# A minibinder for a Knr4/Smi1-like domain-containing protein

The target is a Knr4/Smi1-like domain-containing protein from Cyanophyceae.

Target sequence: MPTLHLFYHFLMSKLLEELAYIFEWLEYTVPDLADRYNPGLTRQQIDNLVKDLPFRLSEEVYELYRWRNGESDFGYYNGECMVDFLFPDHHISGNLSIPFWPLQDAIKTYCKLWKMEESNLKNPPYEGAHLWDRKWFPIASMENKSMLIVVGDLNPSPIYQIEYVFHDRPLRVYKSLTSMISTIAECCESDLYKLIRDDDDEKEEMFFYIKLDEEKQEAEKDTYKKYNS

Starting minibinder: MSEEIKKLIEELKELESDFKIFQFIAALPPNSGGGGLPKNLFPDRPFIREYAEPLKNMTPEEQLEYAEEVREIVRKKYKEKQEEIKKLL

Modelled complex:
Amino acid sequence: MPTLHLFYHFLMSKLLEELAYIFEWLEYTVPDLADRYNPGLTRQQIDNLVKDLPFRLSEEVYELYRWRNGESDFGYYNGECMVDFLFPDHHISGNLSIPFWPLQDAIKTYCKLWKMEESNLKNPPYEGAHLWDRKWFPIASMENKSMLIVVGDLNPSPIYQIEYVFHDRPLRVYKSLTSMISTIAECCESDLYKLIRDDDDEKEEMFFYIKLDEEKQEAEKDTYKKYNS
Amino acid sequence: MSEEIKKLIEELKELESDFKIFQFIAALPPNSGGGGLPKNLFPDRPFIREYAEPLKNMTPEEQLEYAEEVREIVRKKYKEKQEEIKKLL
Repeated sequence: MPTLHLFYHFLMSKLLEELAYIFEWLEYTVPDLADRYNPGLTRQQIDNLVKDLPFRLSEEVYELYRWRNGESDFGYYNGECMVDFLFPDHHISGNLSIPFWPLQDAIKTYCKLWKMEESNLKNPPYEGAHLWDRKWFPIASMENKSMLIVVGDLNPSPIYQIEYVFHDRPLRVYKSLTSMISTIAECCESDLYKLIRDDDDEKEEMFFYIKLDEEKQEAEKDTYKKYNS
Repeated sequence: MSEEIKKLIEELKELESDFKIFQFIAALPPNSGGGGLPKNLFPDRPFIREYAEPLKNMTPEEQLEYAEEVREIVRKKYKEKQEEIKKLL
């Protein structure tokens, strides 16, 4: 019975299915924001970019970058902010998404942080300093002093947040990348987010803000618990 | 513990925070989507008011280089303060 062997159609992982759902939702509700995501990378392109890292990235991270290679440089055009939806930070600073970095930029940031930490190990800036780690890889950063990281050699990896003013160590914020994206996808489906549109007729531009509806906070907490307990 | 030592220890903790702030500024990509430093990024204290203000007039590349310099200023201040505390103990 060869029929199962011939059944190689494009089955998507749960992560990719939910990313596709979020992107469809985004294209329908905020088409200008969806257009700012860079095309995904091939596995070979990812392998070439990460070959000198001292660890392996998880398959979920590969799926993410195969899906899209971060936000384009035009996320902040003419000093105006386009809010990235994919990584909302509901649990710490509230209502702003976190820019999703192209892989090449994430690698540059990793290398800079690790080089600085190697220097700190030789000449500690203060007792007990541990500001970066060889296996911490940044996938997003908030302008308000935080980064989302994954841990190298874990497959899957939890998602951690570093708030470098307030925390001495990473705080686990999601169980995995799939858990994070599942949470966001269900919030979209349950209509927990509020789209705010601001039109600037002088510049003929639209600004889109996607925020958790404050009246829906308990429903979001329940959705978060469902996937991240 | 004397009030002088308590004050110096609190100043050490502030220097630790100042070092963290400028280390992460120095690591940011030059073109991370055009997101400049938000005005509310930094704690409201004298060192930050003095050393963060120049960032407003810098390009991302200048900000990165400047933050590396400030990091070293903080490192030196921390060691000096630490020696001051040791002499009082």

All structures here, and all verdicts on whether a swap strengthens, weakens or preserves binding, are computed rather than measured.

## The binder's first helix and its surroundings

Is Leu28Arg expected to raise or lower affinity relative to the starting design, which serves as the baseline?

It is expected to do neither, so the baseline stays. In the binder's loop, Leu28 only grazes the target's Ser141 and Met147. Arginine lies against the target's Asn144 and hydrogen-bonds to it, but packing with target Tyr164 and Asp105 is lost elsewhere, which may cancel the benefit.

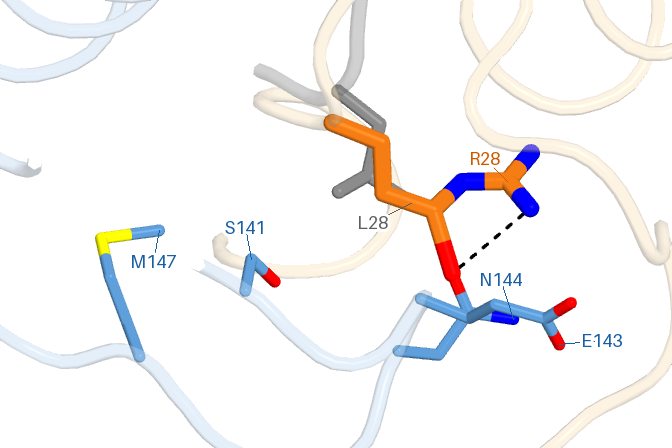
Leu28Arg, with the old side chain in gray, the new one in orange, and the target's Ser141, Glu143, Asn144 and Met147 in blue. The close-ups each come from a single predicted structure, whose polar contacts are dashed; the text goes by what most predictions agree on, which may be fewer bonds.

Is the mutant with Lys20Leu and Ala27Ser a predicted gain or loss for binding?

Seemingly a large loss, and neither swap is kept. The binder's Lys20 lies against target Leu131 and Tyr164 and forms a salt bridge with Asp168. Leucine touches target Leu131 and Val165 but has no charge to sustain the bridge. Further along the first helix, Ala27 meets target Lys112 and Leu113, whereas serine meets only Leu113. Either swap could be responsible.

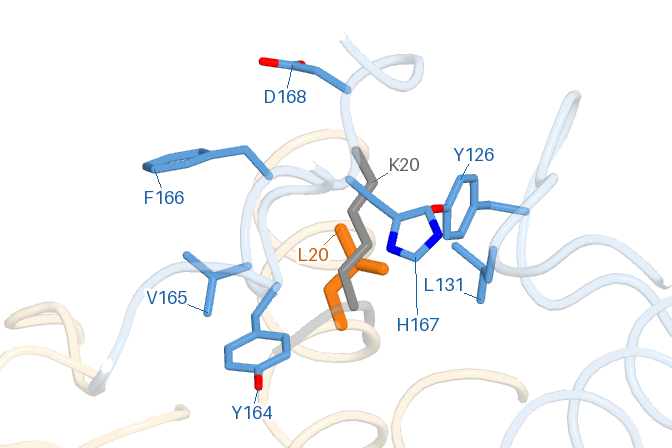
Lys20Leu among target residues including Leu131, Tyr164, Val165 and Asp168.

Do Glu16Phe and Glu68Trp leave the binder binding better or worse than the baseline?

Far worse, by prediction, so both are dropped. Originally, Glu16 in the first helix rests against the target's Tyr126, while Glu68 in the third has no lasting partner. With two bulky aromatics replacing these acids, the binder cannot be placed reliably on the target, leaving no contacts to show which swap matters.

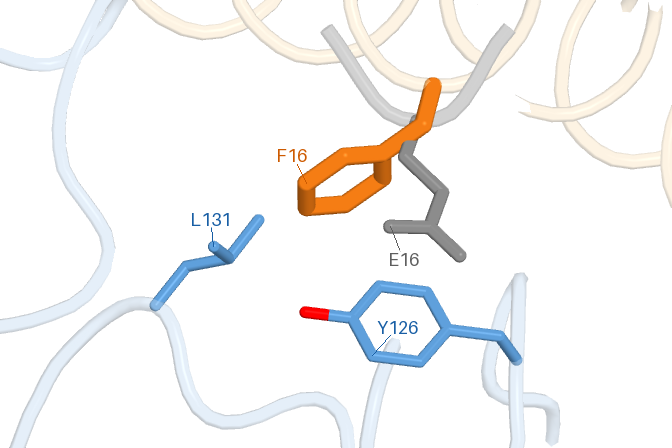
Glu16Phe beside the target's Tyr126 and Leu131.

Do Ala27Arg and Arg71Gln compromise recognition of the target?

Yes, predicted recognition suffers badly, and the baseline stands. The binder's Ala27 sits against target Lys112 and Leu113, and its Arg71 against target Met116. The mutant has no dependable modelled position. A long, positive arginine might be repelled by the target's Lys112, but this pair cannot separate that effect from the other swap.

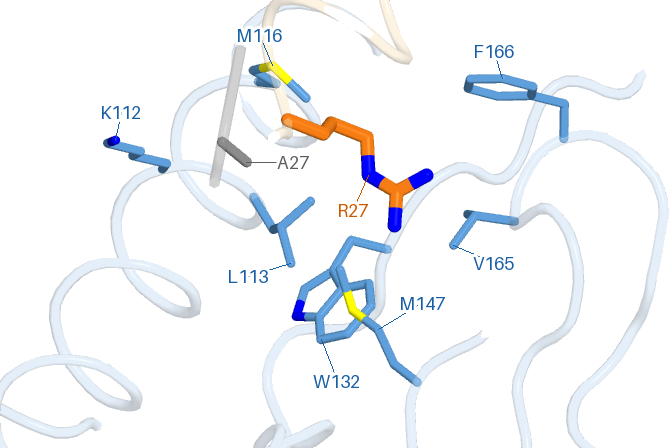
Ala27Arg with target residues including Lys112, Leu113 and Met116.

Is Gly35Phe expected to enhance or reduce affinity?

Neither is expected, and glycine stays. The binder's Gly35, in the loop, just brushes the target's Tyr76, and phenylalanine finds no consistent contact. A hydrophobic ring generally helps when it can be buried, and the target seems to offer it no such place here.

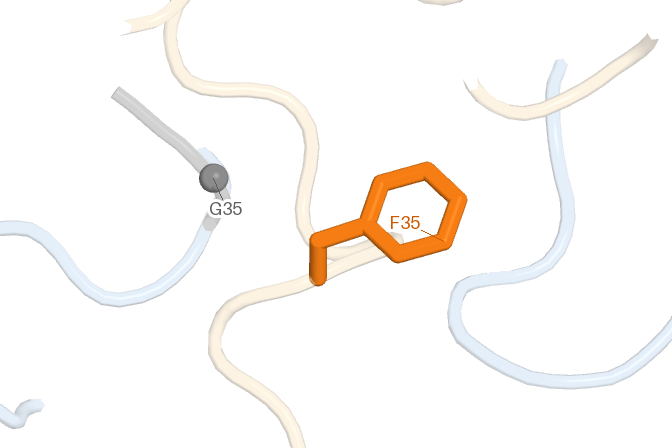
Gly35Phe, with the old binder laid onto the new pose and no target residue near enough to draw.

Would you call Lys20Leu with Phe24Tyr a gain or a loss?

A large predicted loss, so the pair is set aside. The binder's Phe24 nestles among the target's Leu113, Trp132, Met147 and Tyr164. Tyrosine retains only Tyr164, perhaps because its hydroxyl is costly to bury in this hydrophobic patch. The binder's Leu20 touches target Leu131, Val165 and His167, again without the salt bridge. Since Lys20Leu appears in two poor mutants, tyrosine cannot be singled out.

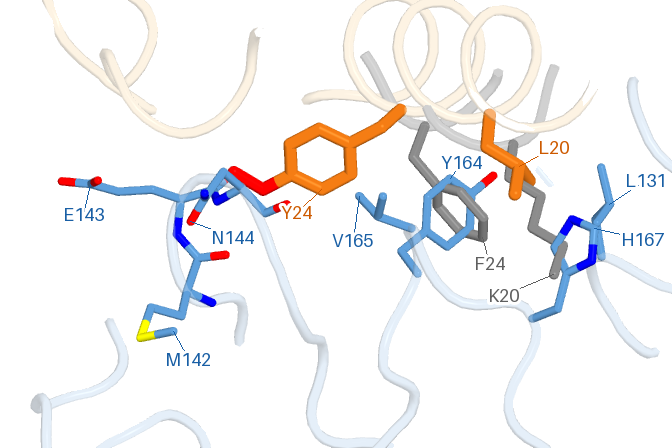
Phe24Tyr and Lys20Leu with target residues including Leu131, Tyr164, Val165 and His167.

Does Ala27Asp alone make predicted binding better or worse?

Far worse, and alanine is retained. Its methyl group fits against the target's Lys112 and Leu113, whereas the aspartate mutant yields no trustworthy bound arrangement. An acid beside a lysine might look attractive, but the likely cost of pressing a charge against nonpolar surface offers one explanation for the result.

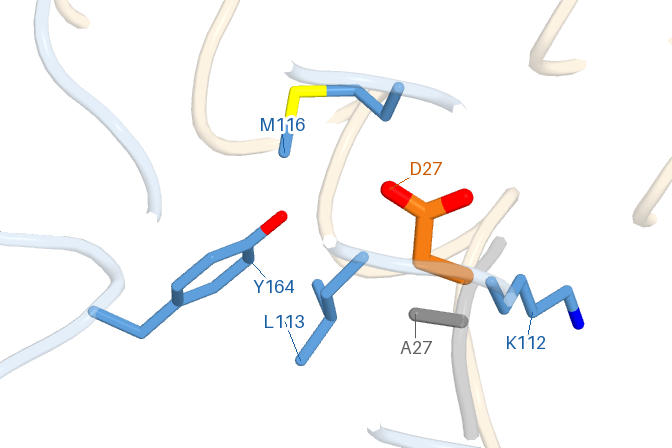
Ala27Asp with the target's Lys112, Leu113, Met116 and Tyr164.

Is recognition compromised by Ala27Leu together with Glu68Arg?

Yes, severely in the prediction, and neither goes forward. The binder's Leu27 keeps contact with target Leu113 but trades Lys112 for Tyr164. At binder position 68, an unengaged acid becomes a positive charge near the target's Lys112. The binder shifts, forming some new contacts while its Lys20 leaves target Leu131 and Tyr164. Charge repulsion, leucine's branched shape, or both could be at work.

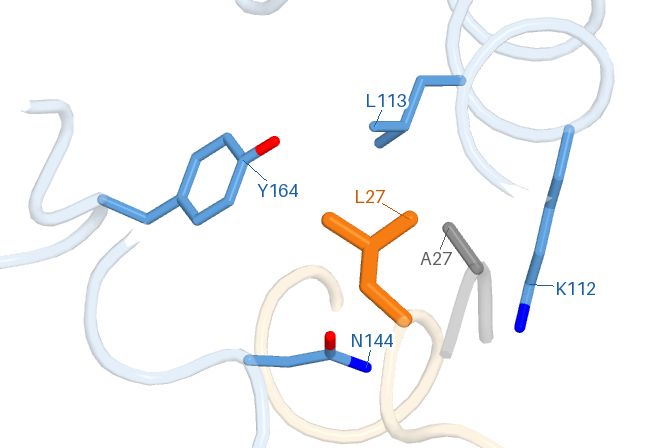
Ala27Leu with the target's Lys112, Leu113, Asn144 and Tyr164.

## Along the target's Lys112 to Tyr126

Should Leu64Met be expected to increase or decrease affinity?

Expected affinity is about level, so the baseline is unchanged. Leu64, in the binder's third helix, skims the target's Lys112, and flexible methionine makes fuller contact. The binder moves, and its Ala26 backbone hydrogen-bonds to that lysine. However, binder Lys20 loses target Tyr164 and binder Phe24 loses target Met147, suggesting an even trade.

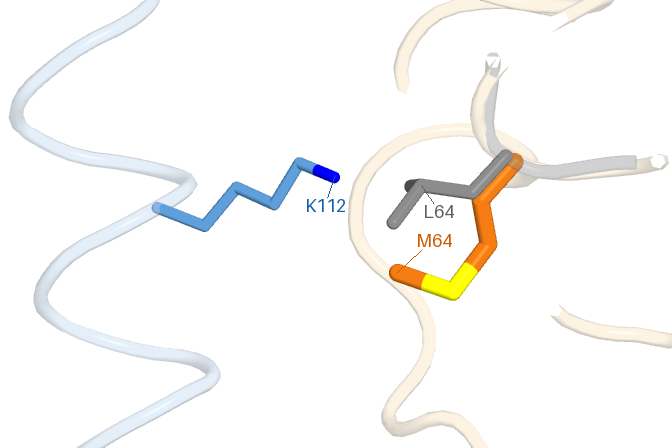
Leu64Met beside the target's Lys112.

Does Glu68Lys look like a gain or a loss?

Seemingly a wash for predicted binding, and it is not adopted. Neither glutamate nor lysine at this binder position holds a steady contact with the target. Positive charge here is thus apparently tolerable, which weakens charge alone as the explanation for the Ala27Leu and Glu68Arg result.

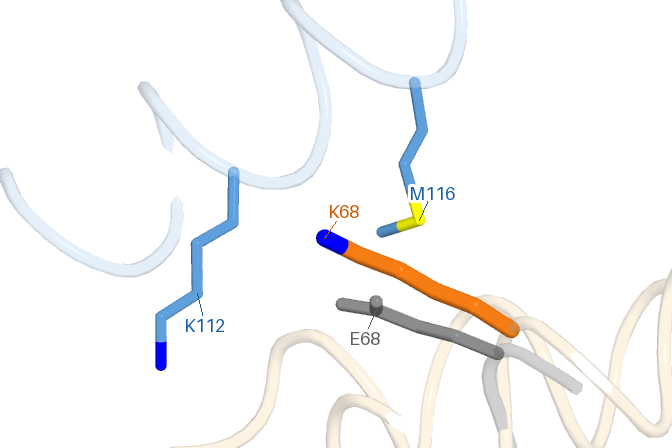
Glu68Lys with the target's Lys112 and Met116.

Does Arg75Tyr leave binding better or worse than in the baseline?

Much worse, as computed, so arginine stays. The binder's Arg75 hydrogen-bonds to the target's Asn120 and to the backbone of its Asn123, while lying against Asn123 and Pro125. Tyrosine preserves only the proline contact. Its rigid ring probably cannot replace arginine's flexible reach and multiple hydrogen-bond donors.

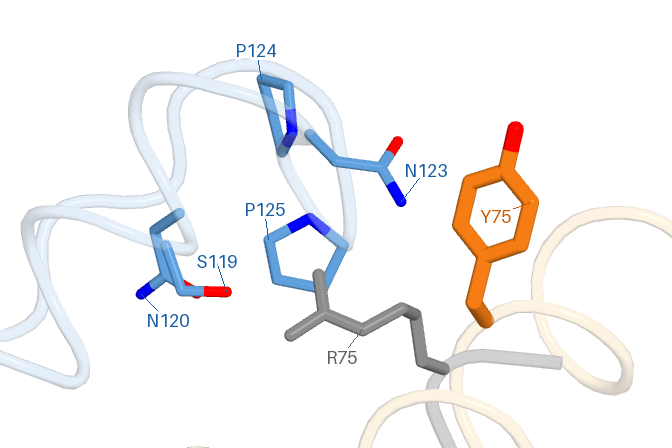
Arg75Tyr with target residues including Asn120, Asn123 and Pro125.

Do Glu16Phe and Ala27Met impair recognition?

No, predicted recognition is essentially unaffected, and the baseline remains. The binder's Phe16 leans on target Tyr126 as glutamate does. Its Met27 keeps alanine's contacts with target Lys112 and Leu113 and adds Met116. The third helix gains contacts, while binder Phe19 and Lys20 lose target Leu131. Position 27 can therefore accept a larger side chain in this pairing, perhaps because methionine is nonpolar, unbranched and pliable.

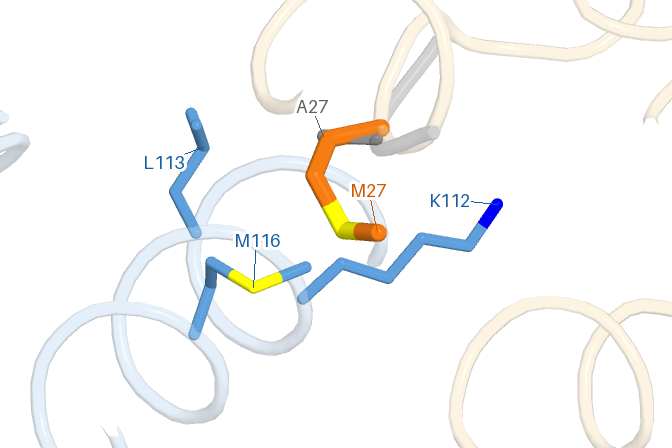
Ala27Met with the target's Lys112, Leu113 and Met116.

Are Glu68Phe and Arg75Ala together expected to be affinity-enhancing or affinity-reducing?

They are expected to be reducing, and both are discarded. The binder's Phe68 reaches target Met116, giving that position a partner. Its Ala75 still touches target Pro125 but loses arginine's hydrogen bonds, and the binder shifts. The parallel with Arg75Tyr suggests those bonds matter, though this mutant does not isolate their effect.

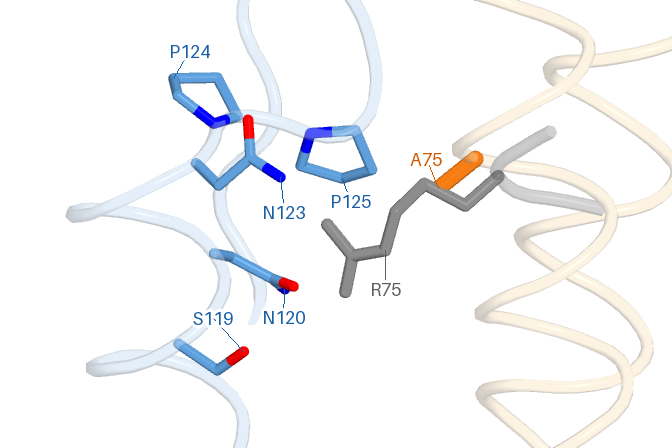
Arg75Ala with the target's stretch of Ser119, Asn120, Asn123, Pro124 and Pro125.

## The binder's loop and the helices around it

Would you judge Ile25Leu with Asn40Ser a gain or a loss?

A predicted gain, and this mutant becomes the baseline. Neither isoleucine nor leucine at binder position 25 contacts the target consistently in this comparison. In the loop, Asn40 grazes target Lys145, while serine has no regular partner. Elsewhere, the binder's Ala26 backbone gains a hydrogen bond to target Lys112, and its Arg71 moves its packing from target Met116 to Ser119 and Pro125. The swapped residues' own contacts do not explain the gain, and neither can be credited alone.

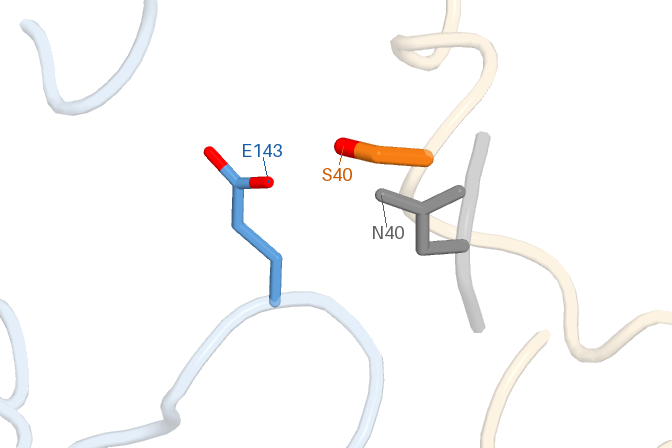
Asn40Ser near the target's Glu143, with the old binder laid onto the new pose.

Does Leu64Val bind better or worse than this new baseline?

Worse, by prediction, so leucine is kept. In this baseline, the binder's Leu64 rests against the target's Lys112 and Met116. Valine only brushes Lys112, and the neighbouring binder Gln63 loses its hydrogen bond to that lysine. Valine is probably too short to span the gap, and salt bridges that appear elsewhere seem not to compensate.

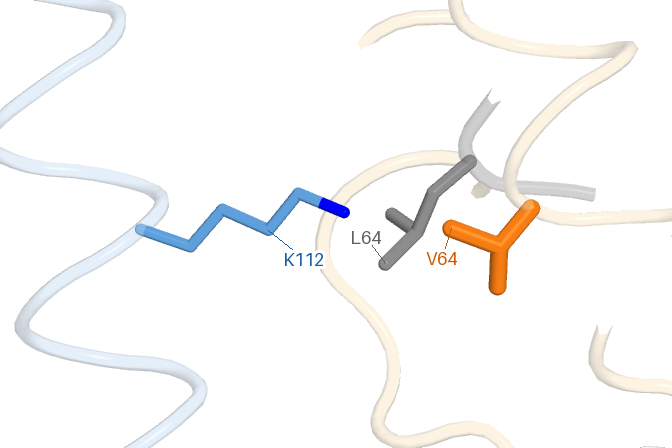
Leu64Val near the target's Lys112, with the old binder laid onto the new pose.

Does Leu28Gln compromise recognition?

Yes, modelled recognition weakens, and the swap is dropped. The binder's Leu28 now lies against target Trp101. Glutamine keeps that contact and adds target Glu143, but the binder moves, its Ile21 losing target Tyr164 and its Gln63 losing the bond to target Lys112. Arginine here is neutral in the starting design, so the rearrangement is a likelier explanation than polarity alone.

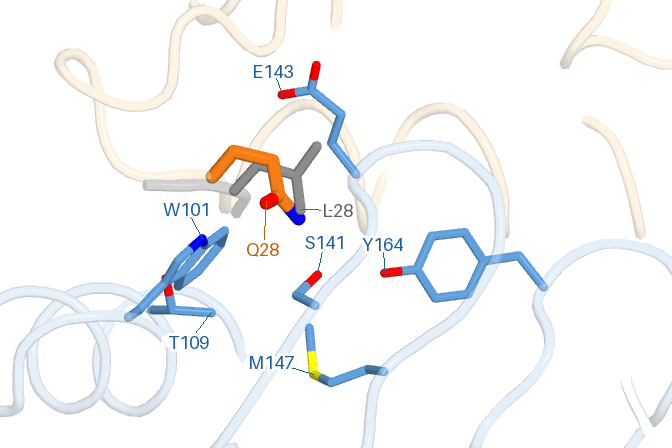
Leu28Gln with target residues including Trp101, Thr109 and Glu143.

## The third helix opposite the target's Ser119 and Pro125

Is Arg71Gln on its own expected to enhance or reduce affinity?

It is expected to enhance it, and it joins Ile25Leu and Asn40Ser in the baseline. The binder's Arg71 hydrogen-bonds to target Asn120 and the Met116 backbone. Glutamine instead bonds to the target's Ser119 side chain and the backbones of Ser119 and Asn123, while staying against Ser119 and Pro125. Its shorter amide, both donor and acceptor, may better match this polar spot. That casts suspicion on Ala27Arg in the earlier pair, although the baseline differs.

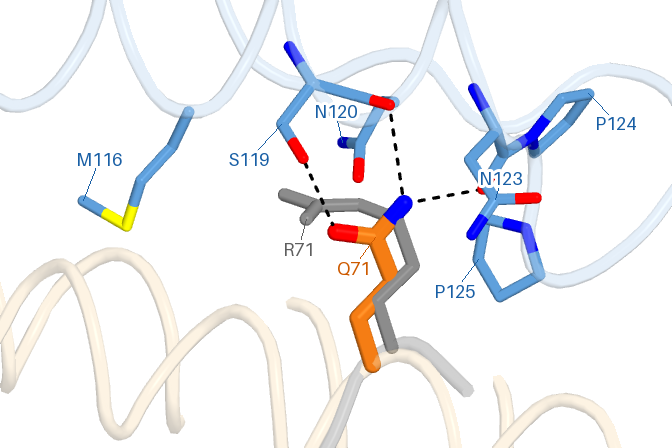
Arg71Gln with target residues including Met116, Ser119, Asn120, Asn123 and Pro125.

Is Glu68Leu with Val74Leu a gain or a loss, in your view?

Seemingly neither, as predicted binding is about equal, and the baseline holds. The binder's Glu68 just skims target Ser119, whereas leucine settles against Met116. Its Val74 touches target Pro125 and Tyr126, whereas leucine there has no stable contact. Binder Gln71 also loses its bonds to the target backbone, so the added contacts may simply offset those surrendered.

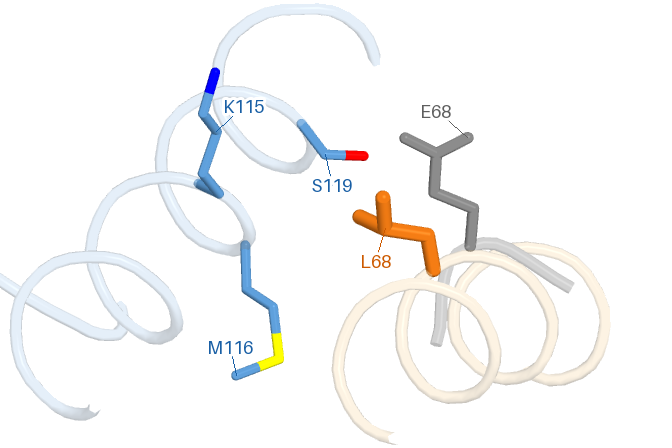
Glu68Leu with the target's Lys115, Met116 and Ser119.

## The whole interface

Which design comes out best overall?

The one carrying Ile25Leu, Asn40Ser and Arg71Gln, which is predicted to bind far better than the start and has a confidently modelled interface.

Its sequence: MSEEIKKLIEELKELESDFKIFQFLAALPPNSGGGGLPKSLFPDRPFIREYAEPLKNMTPEEQLEYAEEVQEIVRKKYKEKQEEIKKLL

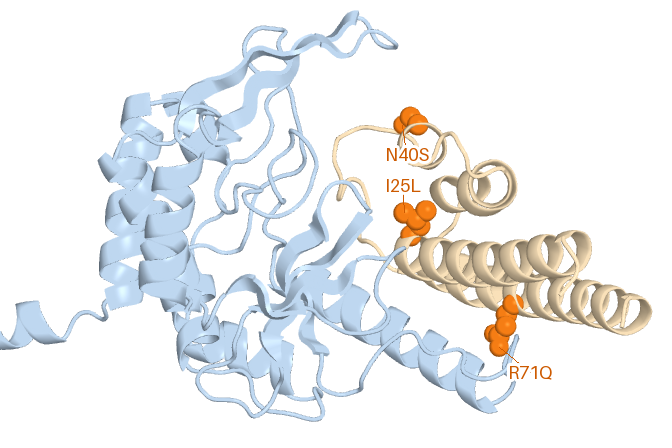
The whole final complex, with the target in pale blue, the binder in pale orange and the side chains that differ from the start as orange spheres.

What does this target want from a binder?

On the binder's first helix, the predictions favor a hydrophobic centre with polar partners beside it. Phe24 fills the patch formed by target Leu113, Leu131, Trp132, Met147, Ile162 and Tyr164, with binder Ile21 covering target Tyr164 and Val165. Binder Lys20 pairs with target Asp168, and binder Gln23 hydrogen-bonds to target Asn120. Position 27 suits alanine, with methionine tolerated in one pairing. In the loop, Leu28 and Pro29 cover target Trp101.

On the third helix, they favor a nonpolar side chain of leucine's or methionine's reach at 64, glutamine at 71 and arginine at 75, the latter two bonding around target Ser119 and Asn123. Binder Val74 and Tyr78 rest on target Tyr126. Binder Leu25 and Ser40 are favored as a pair, for reasons that remain unclear.

The predictions argue against aspartate at binder position 27, glutamine at 28, valine at 64 and giving up the hydrogen bonds of Arg75. Replacing Lys20 or Phe24, or putting serine, leucine or arginine at 27, also looks risky, though that evidence comes only from paired swaps. Extra hydrophobic bulk at 35 or 68 brings no predicted gain in any mutant tried.